# Reshaping a nanobody's loops against a bacterial deacetylase

The starting design was a nanobody with all three CDR loops set against a bacterial PIG-L family deacetylase.

Target: MVAAHPDDEVLGCGGTMARLAEEGHDVHVLILAEGLTSREIKRDRESKLSELNSLSNDANKANLSLGVKTVELYDFPDNRMDSIDRLDVIKVVERKIDVIGPSVIFTHFGNDLNVDHRITNDAVVTACRVYPNQVVEELFFFEVASSTEWQISPNFGSFQPNVYYKLSLQQMEKKKNALSIYESEMRPFPHARSIEAIEALGKWRGANIGYSFAEAFVVGRLIR

Starting nanobody: QVQLQESGGGLVQAGGSLRLSCAKSGRGFIPSIMGWFRQAPGKEREFVAAIYWFSGRTNYADSVKGRFTILRDKGMNTAYLQMNSLEPEDTAVYYCAAREGITVTVGQDFFWGQGTQVTVSS

A model of the two together, with the target as the first chain:
């Protein structure tokens, strides 16, 4: 699982990560950019470090509640990953692939309003390029509420899912509880980042395939 | 295996300057933070300065703020500590430290160099 910002991993894949962990898979999360830079600038001393530790603690709590095995955060500049060499982002993703040896990766859908989501998609796709010894056999792209659906670019297709992960009620509840741990990132309904809107999205994606709940993805590549 | 190699230490007169270097070697290690700690004889190791590898943000201990500057060169995999207006109280062994991404465990994530001696005479 590769996400640009803290909470993107839960918004896109929280129920699926819970399901996969329950099924006995090792789920690992990599978060590239820090969310604090765009929200508040405090002193560059211990109080700033304290705030960073609080956000990493929230990310750990949220993902551990889903059964995630490891969470790793990097410090790429929030909403400014386009100011960073693409190779630096790619190398971080490649390092994680080398250490974990994953067969499946989930990341952002590429046609997304947020520049960091687009850069993350590009870096993951590049890191998953077919070489001898590439271990990644399945690549999926997720949507993020208040970002993916806000993209209206005419040059790329919209998020049109062709893979669905069915969720139990308990898995959907775990997703909602994990988002509540990120309380500072959530907004009240009718905002797209509300618990109510996220539950409605889970029901809608379930209804697309005749089930109560699902999370939806676009296939990047499957090797069979 | 990751290795951190410090250099640039030595003897300097009070008010003088030194520049420490920390070169990272070894495959695959990508830091999120690099920094410097120091230990004077009979004292605990203390934080001096740190730089976030990708954002370029810096933190300094109050005792060195305004006198020391931390820099990094991503191309050379090297962090630098420019130490100006050195005082006898700055005498210590200076250790380079580096960490990959932030995980659950605090303090366990740092890789350490072997240290370089800085001596400031009056």

Numbering runs sequentially along each chain, without an antibody scheme. CDR3 lay along a target strand, making backbone hydrogen bonds to its Glu72 and Leu73. CDR1 and CDR2 gathered around the adjoining target residues Tyr74 and Asp75, while salt bridges reached target Glu34, Asp88 and Arg95.

All structures and binding outcomes here were computed, and none was measured. Each step was made on the best design so far, called the reference, and compared with it.

## CDR3 beside the target strand

Step 1 changed binder Ile102 to Val, and predicted binding was essentially unchanged. Both residues made the same backbone hydrogen bond with target Leu73, a contact that does not need isoleucine's extra carbon. The starting design remained the reference.

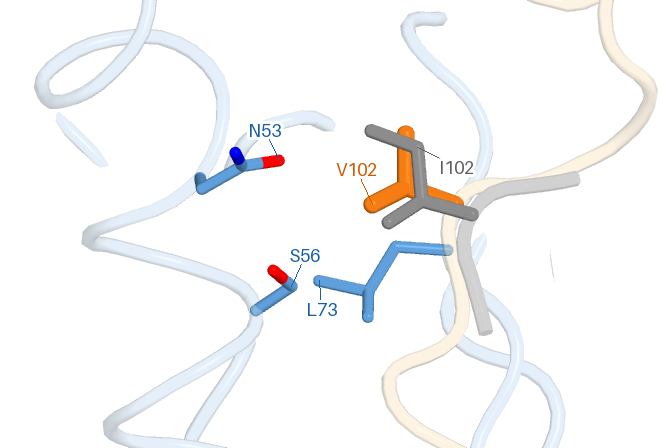
Binder Ile102 to Val, with the old side chain gray, the new one orange, and target Asn53, Ser56 and Leu73 blue. Here and below, any dashes link polar atoms that lie close in one sampled model; the description keeps to bonds found in a majority of the models.

Step 2 combined Pro31 to Ala in CDR1 with Gly101 to Ile and Ile102 to Val, and the nanobody was predicted to bind far worse. Pro31 had grazed target Tyr74, and the Gly101 backbone had bonded to target Glu72. The variant could not be placed reliably. Since Val102 alone was neutral, suspicion fell on a loosened CDR1 or an awkward branched residue at 101.

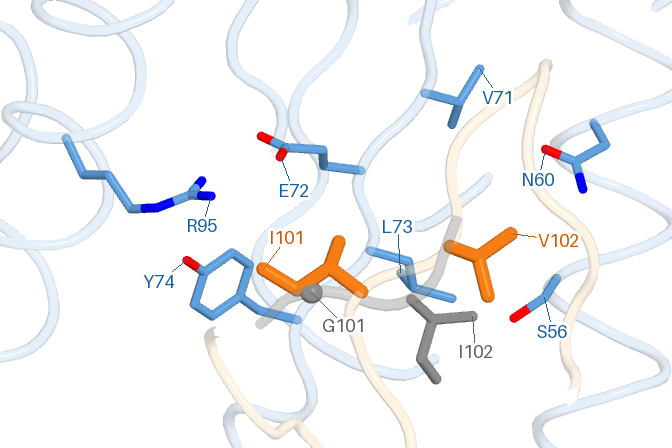
Binder Gly101 to Ile and Ile102 to Val, near target Glu72, Leu73 and Tyr74.

Step 3 paired Gly101 to Phe with Ile102 to Val, and predicted binding improved. In a shifted pose, the new ring lay against target Glu72, Leu73 and Tyr74, while Val102 kept its backbone bond and touched target Glu34, Leu73 and Asp75. Binder Phe29 reached target Arg95 and binder Trp53 bonded to Asp75, although contacts with target Val92 and a bond from binder Ser55 were lost.

Given step 1, phenylalanine was the likely source of the gain, covering surface that glycine could not. Both substitutions were carried forward.

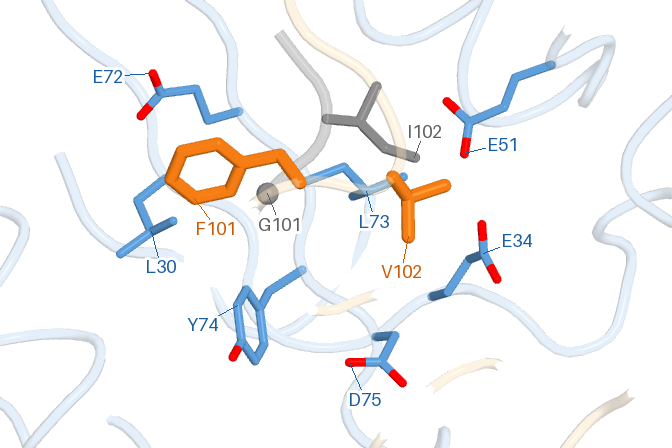
Binder Gly101 to Phe and Ile102 to Val, with the old binder laid onto the new pose beside target Glu72, Leu73, Tyr74 and Asp75.

In step 4, Ile33 to Thr, Val102 to Asn and Thr105 to Asp were together computed to be strongly unfavorable. Binder Ile33 had rested on target Ile41, Val102 on Leu73, and Thr105 on Leu64 and Thr70, with hydrogen bonds to Val71. No dependable pose emerged, but more polar side chains plausibly suited these partly hydrophobic sites poorly.

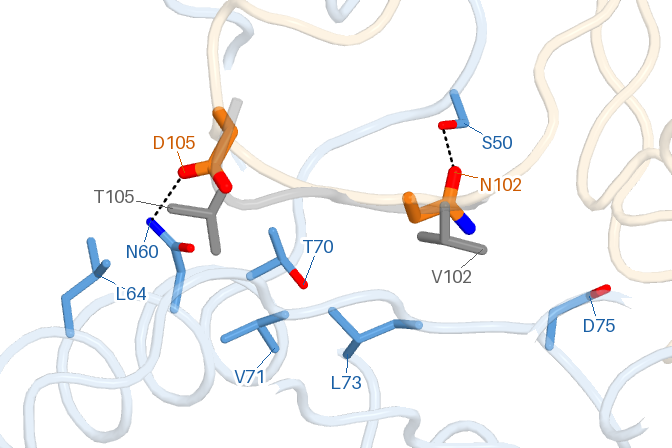
Binder Val102 to Asn and Thr105 to Asp, with target Leu64, Thr70, Val71 and Leu73.

## The base of CDR3 and target Arg95

Step 5 changed binder Arg99 to Lys and Glu100 to Asp, which sharply reduced predicted binding. Arg99 had only brushed target Leu49 and Glu51, whereas Glu100 had formed a salt bridge with target Arg95. Both charges were preserved, so the shorter reach of aspartate may have mattered, though the paired substitutions and an uncertain pose left this unresolved.

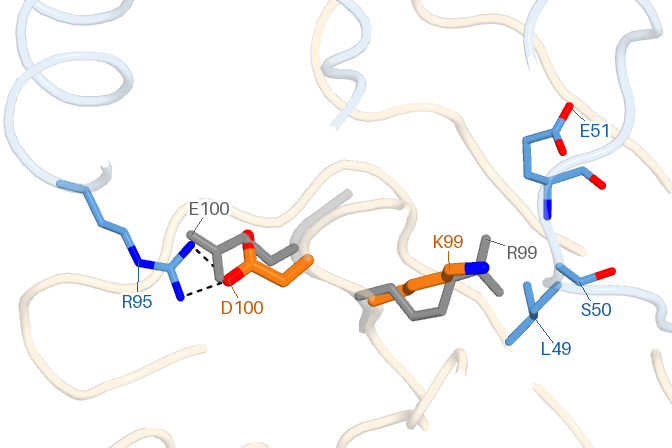
Binder Arg99 to Lys and Glu100 to Asp, with target Leu49, Glu51 and Arg95.

With Glu100 to Pro alone, the step 6 design was expected to be a much weaker binder. It had no trustworthy pose. Proline cannot form the salt bridge to target Arg95 and also restricts the backbone, and either effect could have been responsible.

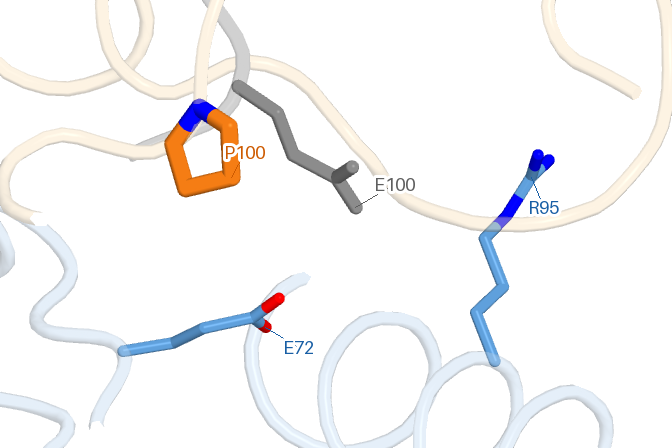
Binder Glu100 to Pro, near target Glu72 and Arg95.

## Around target Tyr74 and Asp75

Step 7 introduced Ser32 to Asn and Thr103 to Ser, and predicted binding fell steeply. Binder Ser32 had nestled against target Tyr74 and Asp75, while Thr103 had hydrogen-bonded to target Asn60 and the Leu73 backbone. Asparagine may have crowded its site, or the lost methyl group may have mattered, but the variant's placement was too uncertain to tell.

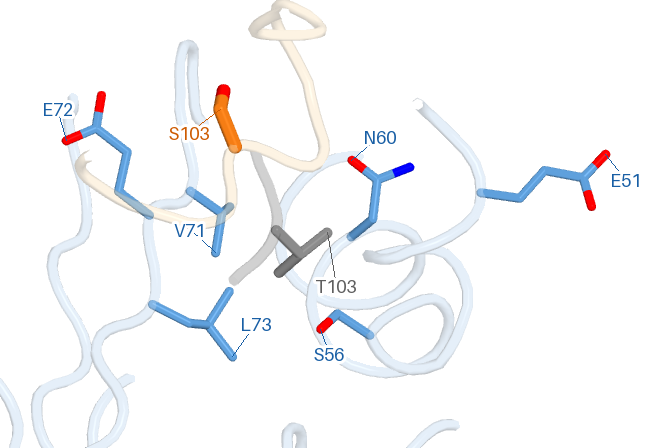
Binder Thr103 to Ser, with target Ser56, Asn60 and Leu73.

Step 8, Tyr52 to Arg in CDR2 plus Val102 to Arg, gave a nanobody predicted to bind worse. Arg52 gave up tyrosine's contact with target Ile41 but formed a salt bridge with Asp75, and Arg102 traded valine's packing for bonds to target Glu51 and Ser56. As the pose shifted, binder Phe101 gained contacts while Phe29, Phe47 and Trp53 lost some. The new salt bridges apparently did not repay those losses, and the step 3 design stayed the reference.

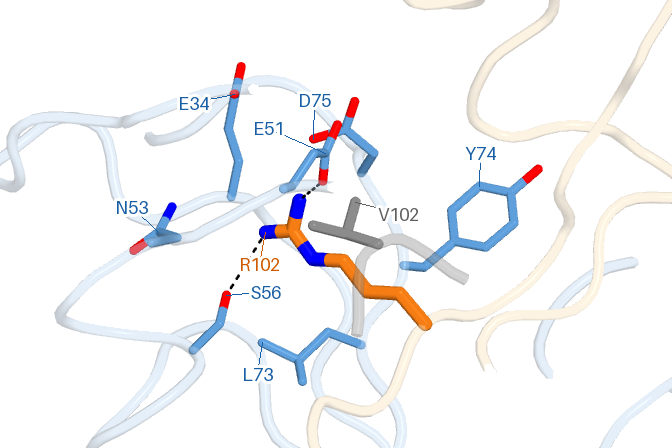
Binder Val102 to Arg, with target Glu51, Ser56, Leu73 and Asp75.

Step 9 changed Tyr52 to Gly, which was computed to be favorable. Tyrosine had leaned on target Ile41 and Asp75, whereas glycine hardly reached the target. Its neighbors adjusted: binder Ser55 regained its hydrogen bond to Asp75, Arg57 settled on target Leu36, and Phe101 met target Leu30, although binder Phe47 and Phe54 lost some packing. Removing bulk probably let CDR2 seat better, room that arginine would not have offered. This design became the reference.

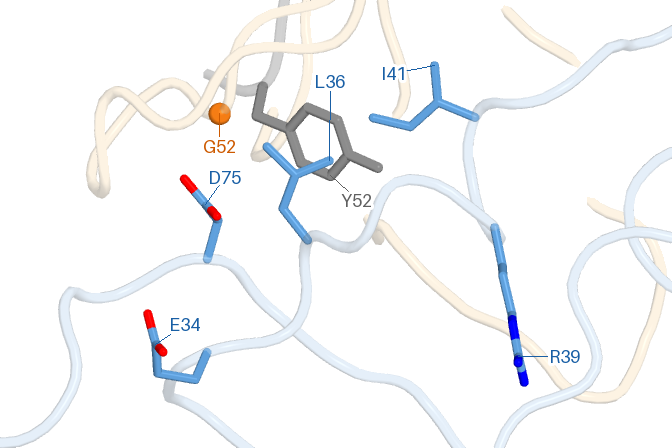
Binder Tyr52 to Gly, with target Leu36, Ile41 and Asp75.

Step 10 brought Phe29 to Tyr, Phe54 to Leu and Gly107 to Pro, and predicted binding was greatly reduced. Binder Phe29 had lain against target Arg95, and Phe54 among target Tyr74, Phe76, Ile84 and Asp88, while Gly107 had no consistent contact. With no reliable pose, poorer filling of the Phe54 site was only one explanation, alongside an added hydroxyl at 29 or a constrained CDR3.

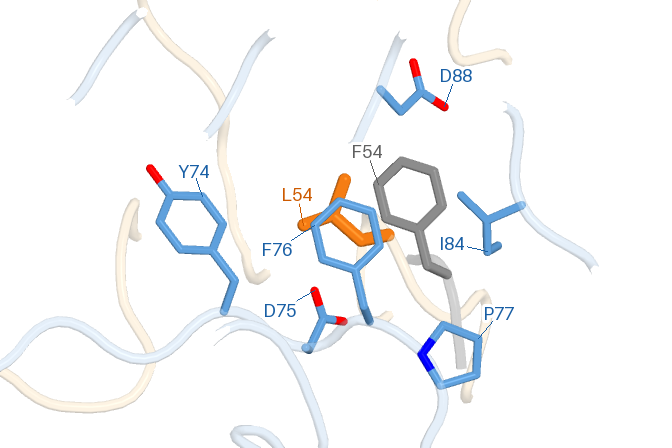
Binder Phe54 to Leu, among target Tyr74, Phe76, Ile84 and Asp88.

## CDR1 and the strand-pairing stretch of CDR3

In step 11, Ile33 to Val, Val102 to Ile and Asp109 to Lys produced what was expected to be a weaker binder. The pose moved, taking binder residue 33 from a light touch on target Leu36 to Leu49 and Leu52. Residue 102 went from target Gly35 and Leu36 to Asn53 and Asp75, keeping its backbone bond, and neither residue at 109 made a lasting contact. These contacts did not explain the decline.

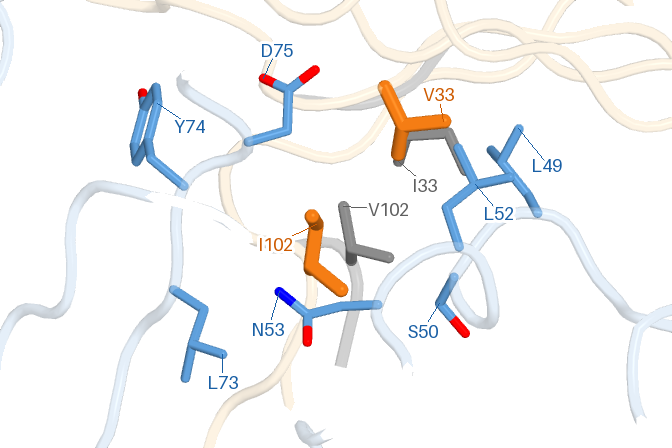
Binder Ile33 to Val and Val102 to Ile, with the old binder laid onto the new pose near target Leu49, Leu52, Asn53 and Asp75.

Step 12 combined Ile30 to Glu, Thr103 to Val and Asp109 to Leu, a set computed to be highly unfavorable. Binder Ile30 had pressed against target Lys91, and Thr103 had paired with target Leu73. A charge at 30 or a missing hydroxyl at 103 could have hurt, but no credible pose was available to single out any of the three substitutions.

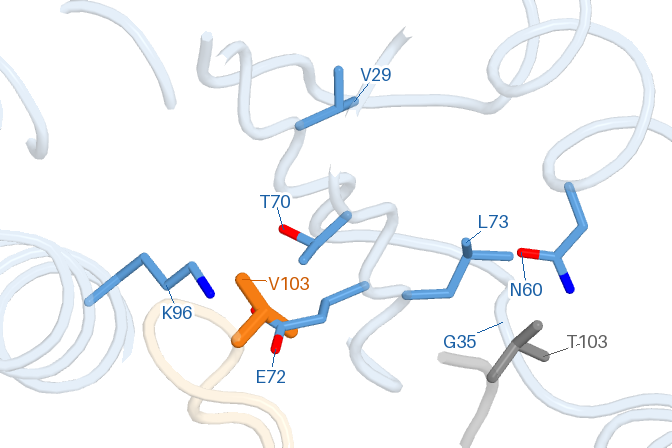
Binder Thr103 to Val, with the variant laid onto the earlier pose near target Asn60, Glu72 and Leu73.

Step 13 combined Ile30 to Leu, Thr103 to Ser and Val104 to Thr, and the design was predicted to bind better. In a shifted pose, binder Leu30 kept the contacts with target Tyr74 and Lys91 and added Asp88. Ser103 preserved the pairing with target Leu73, and Thr104, shaped like valine but bearing a hydroxyl, added a hydrogen bond to target Glu72. Binder Val106 replaced Thr105 against target Thr70.

All three substitutions were carried forward, with none separately credited. The tolerance of Ser103 here suggested that Asn32 had been the greater problem in step 7.

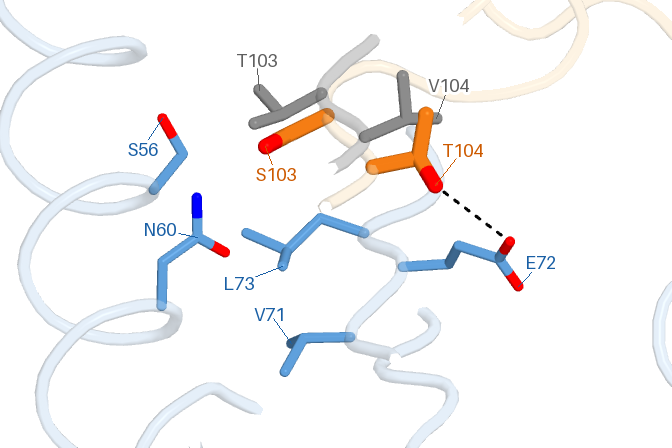
Binder Thr103 to Ser and Val104 to Thr, with the old binder laid onto the new pose beside target Asn60, Glu72 and Leu73.

Step 14 changed Thr105 to Val and reduced predicted binding. Valine kept the backbone pairing with target Val71 and added contacts with Leu64 and Thr70, but lacked threonine's side-chain bond to the Val71 backbone. Binder Thr104 also lost its bond to target Glu72, and Val106 its contact with Thr70. The hydroxyl seemed to be worth more than the extra packing, and Thr105 stayed.

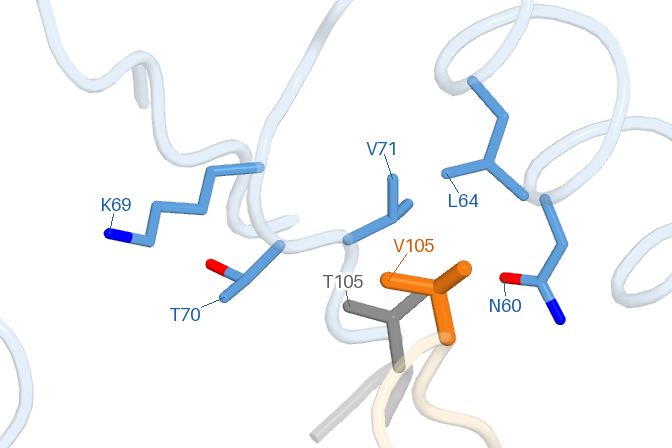
Binder Thr105 to Val, with target Asn60, Leu64, Thr70 and Val71.

## The whole interface

The best design came from step 13 and carried Ile30 to Leu, Tyr52 to Gly, Gly101 to Phe, Ile102 to Val, Thr103 to Ser and Val104 to Thr. It was predicted to bind far better than the start, with moderate confidence in the modelled interface.

Best nanobody: QVQLQESGGGLVQAGGSLRLSCAKSGRGFLPSIMGWFRQAPGKEREFVAAIGWFSGRTNYADSVKGRFTILRDKGMNTAYLQMNSLEPEDTAVYYCAAREFVSTTVGQDFFWGQGTQVTVSS

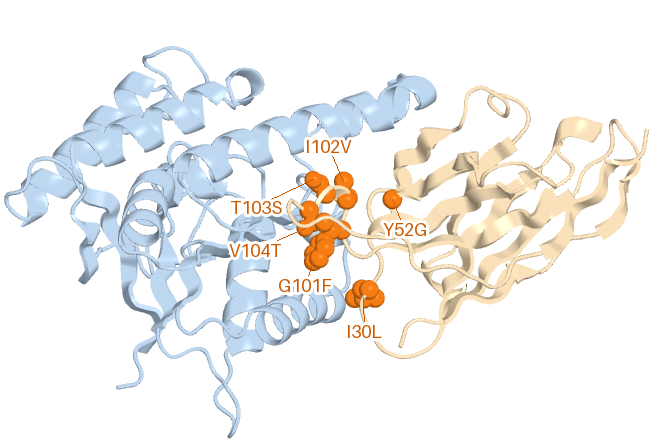
The whole complex, with the target pale blue, the binder pale orange and side chains that differ from the start as orange spheres.

The predictions favored a CDR3 paired backbone to backbone with target Val71 and Leu73. Along it, they preferred an aromatic ring at binder position 101, a compact hydrophobic residue at 102 and small hydroxyl-bearing residues from 103 to 105, with the clearest hydroxyl evidence at 105. Glycine at binder 52 appeared to help CDR2 settle around target Asp75.

The best design also kept binder Glu100 against target Arg95, Phe54 by target Tyr74 and Phe76, a small residue at 32 and an aliphatic one at 30, though these preferences rested mostly on combined substitutions. The predictions argued against proline at 100, valine at 105, arginines together at 52 and 102, and combinations that put polar or charged side chains into hydrophobic packing positions.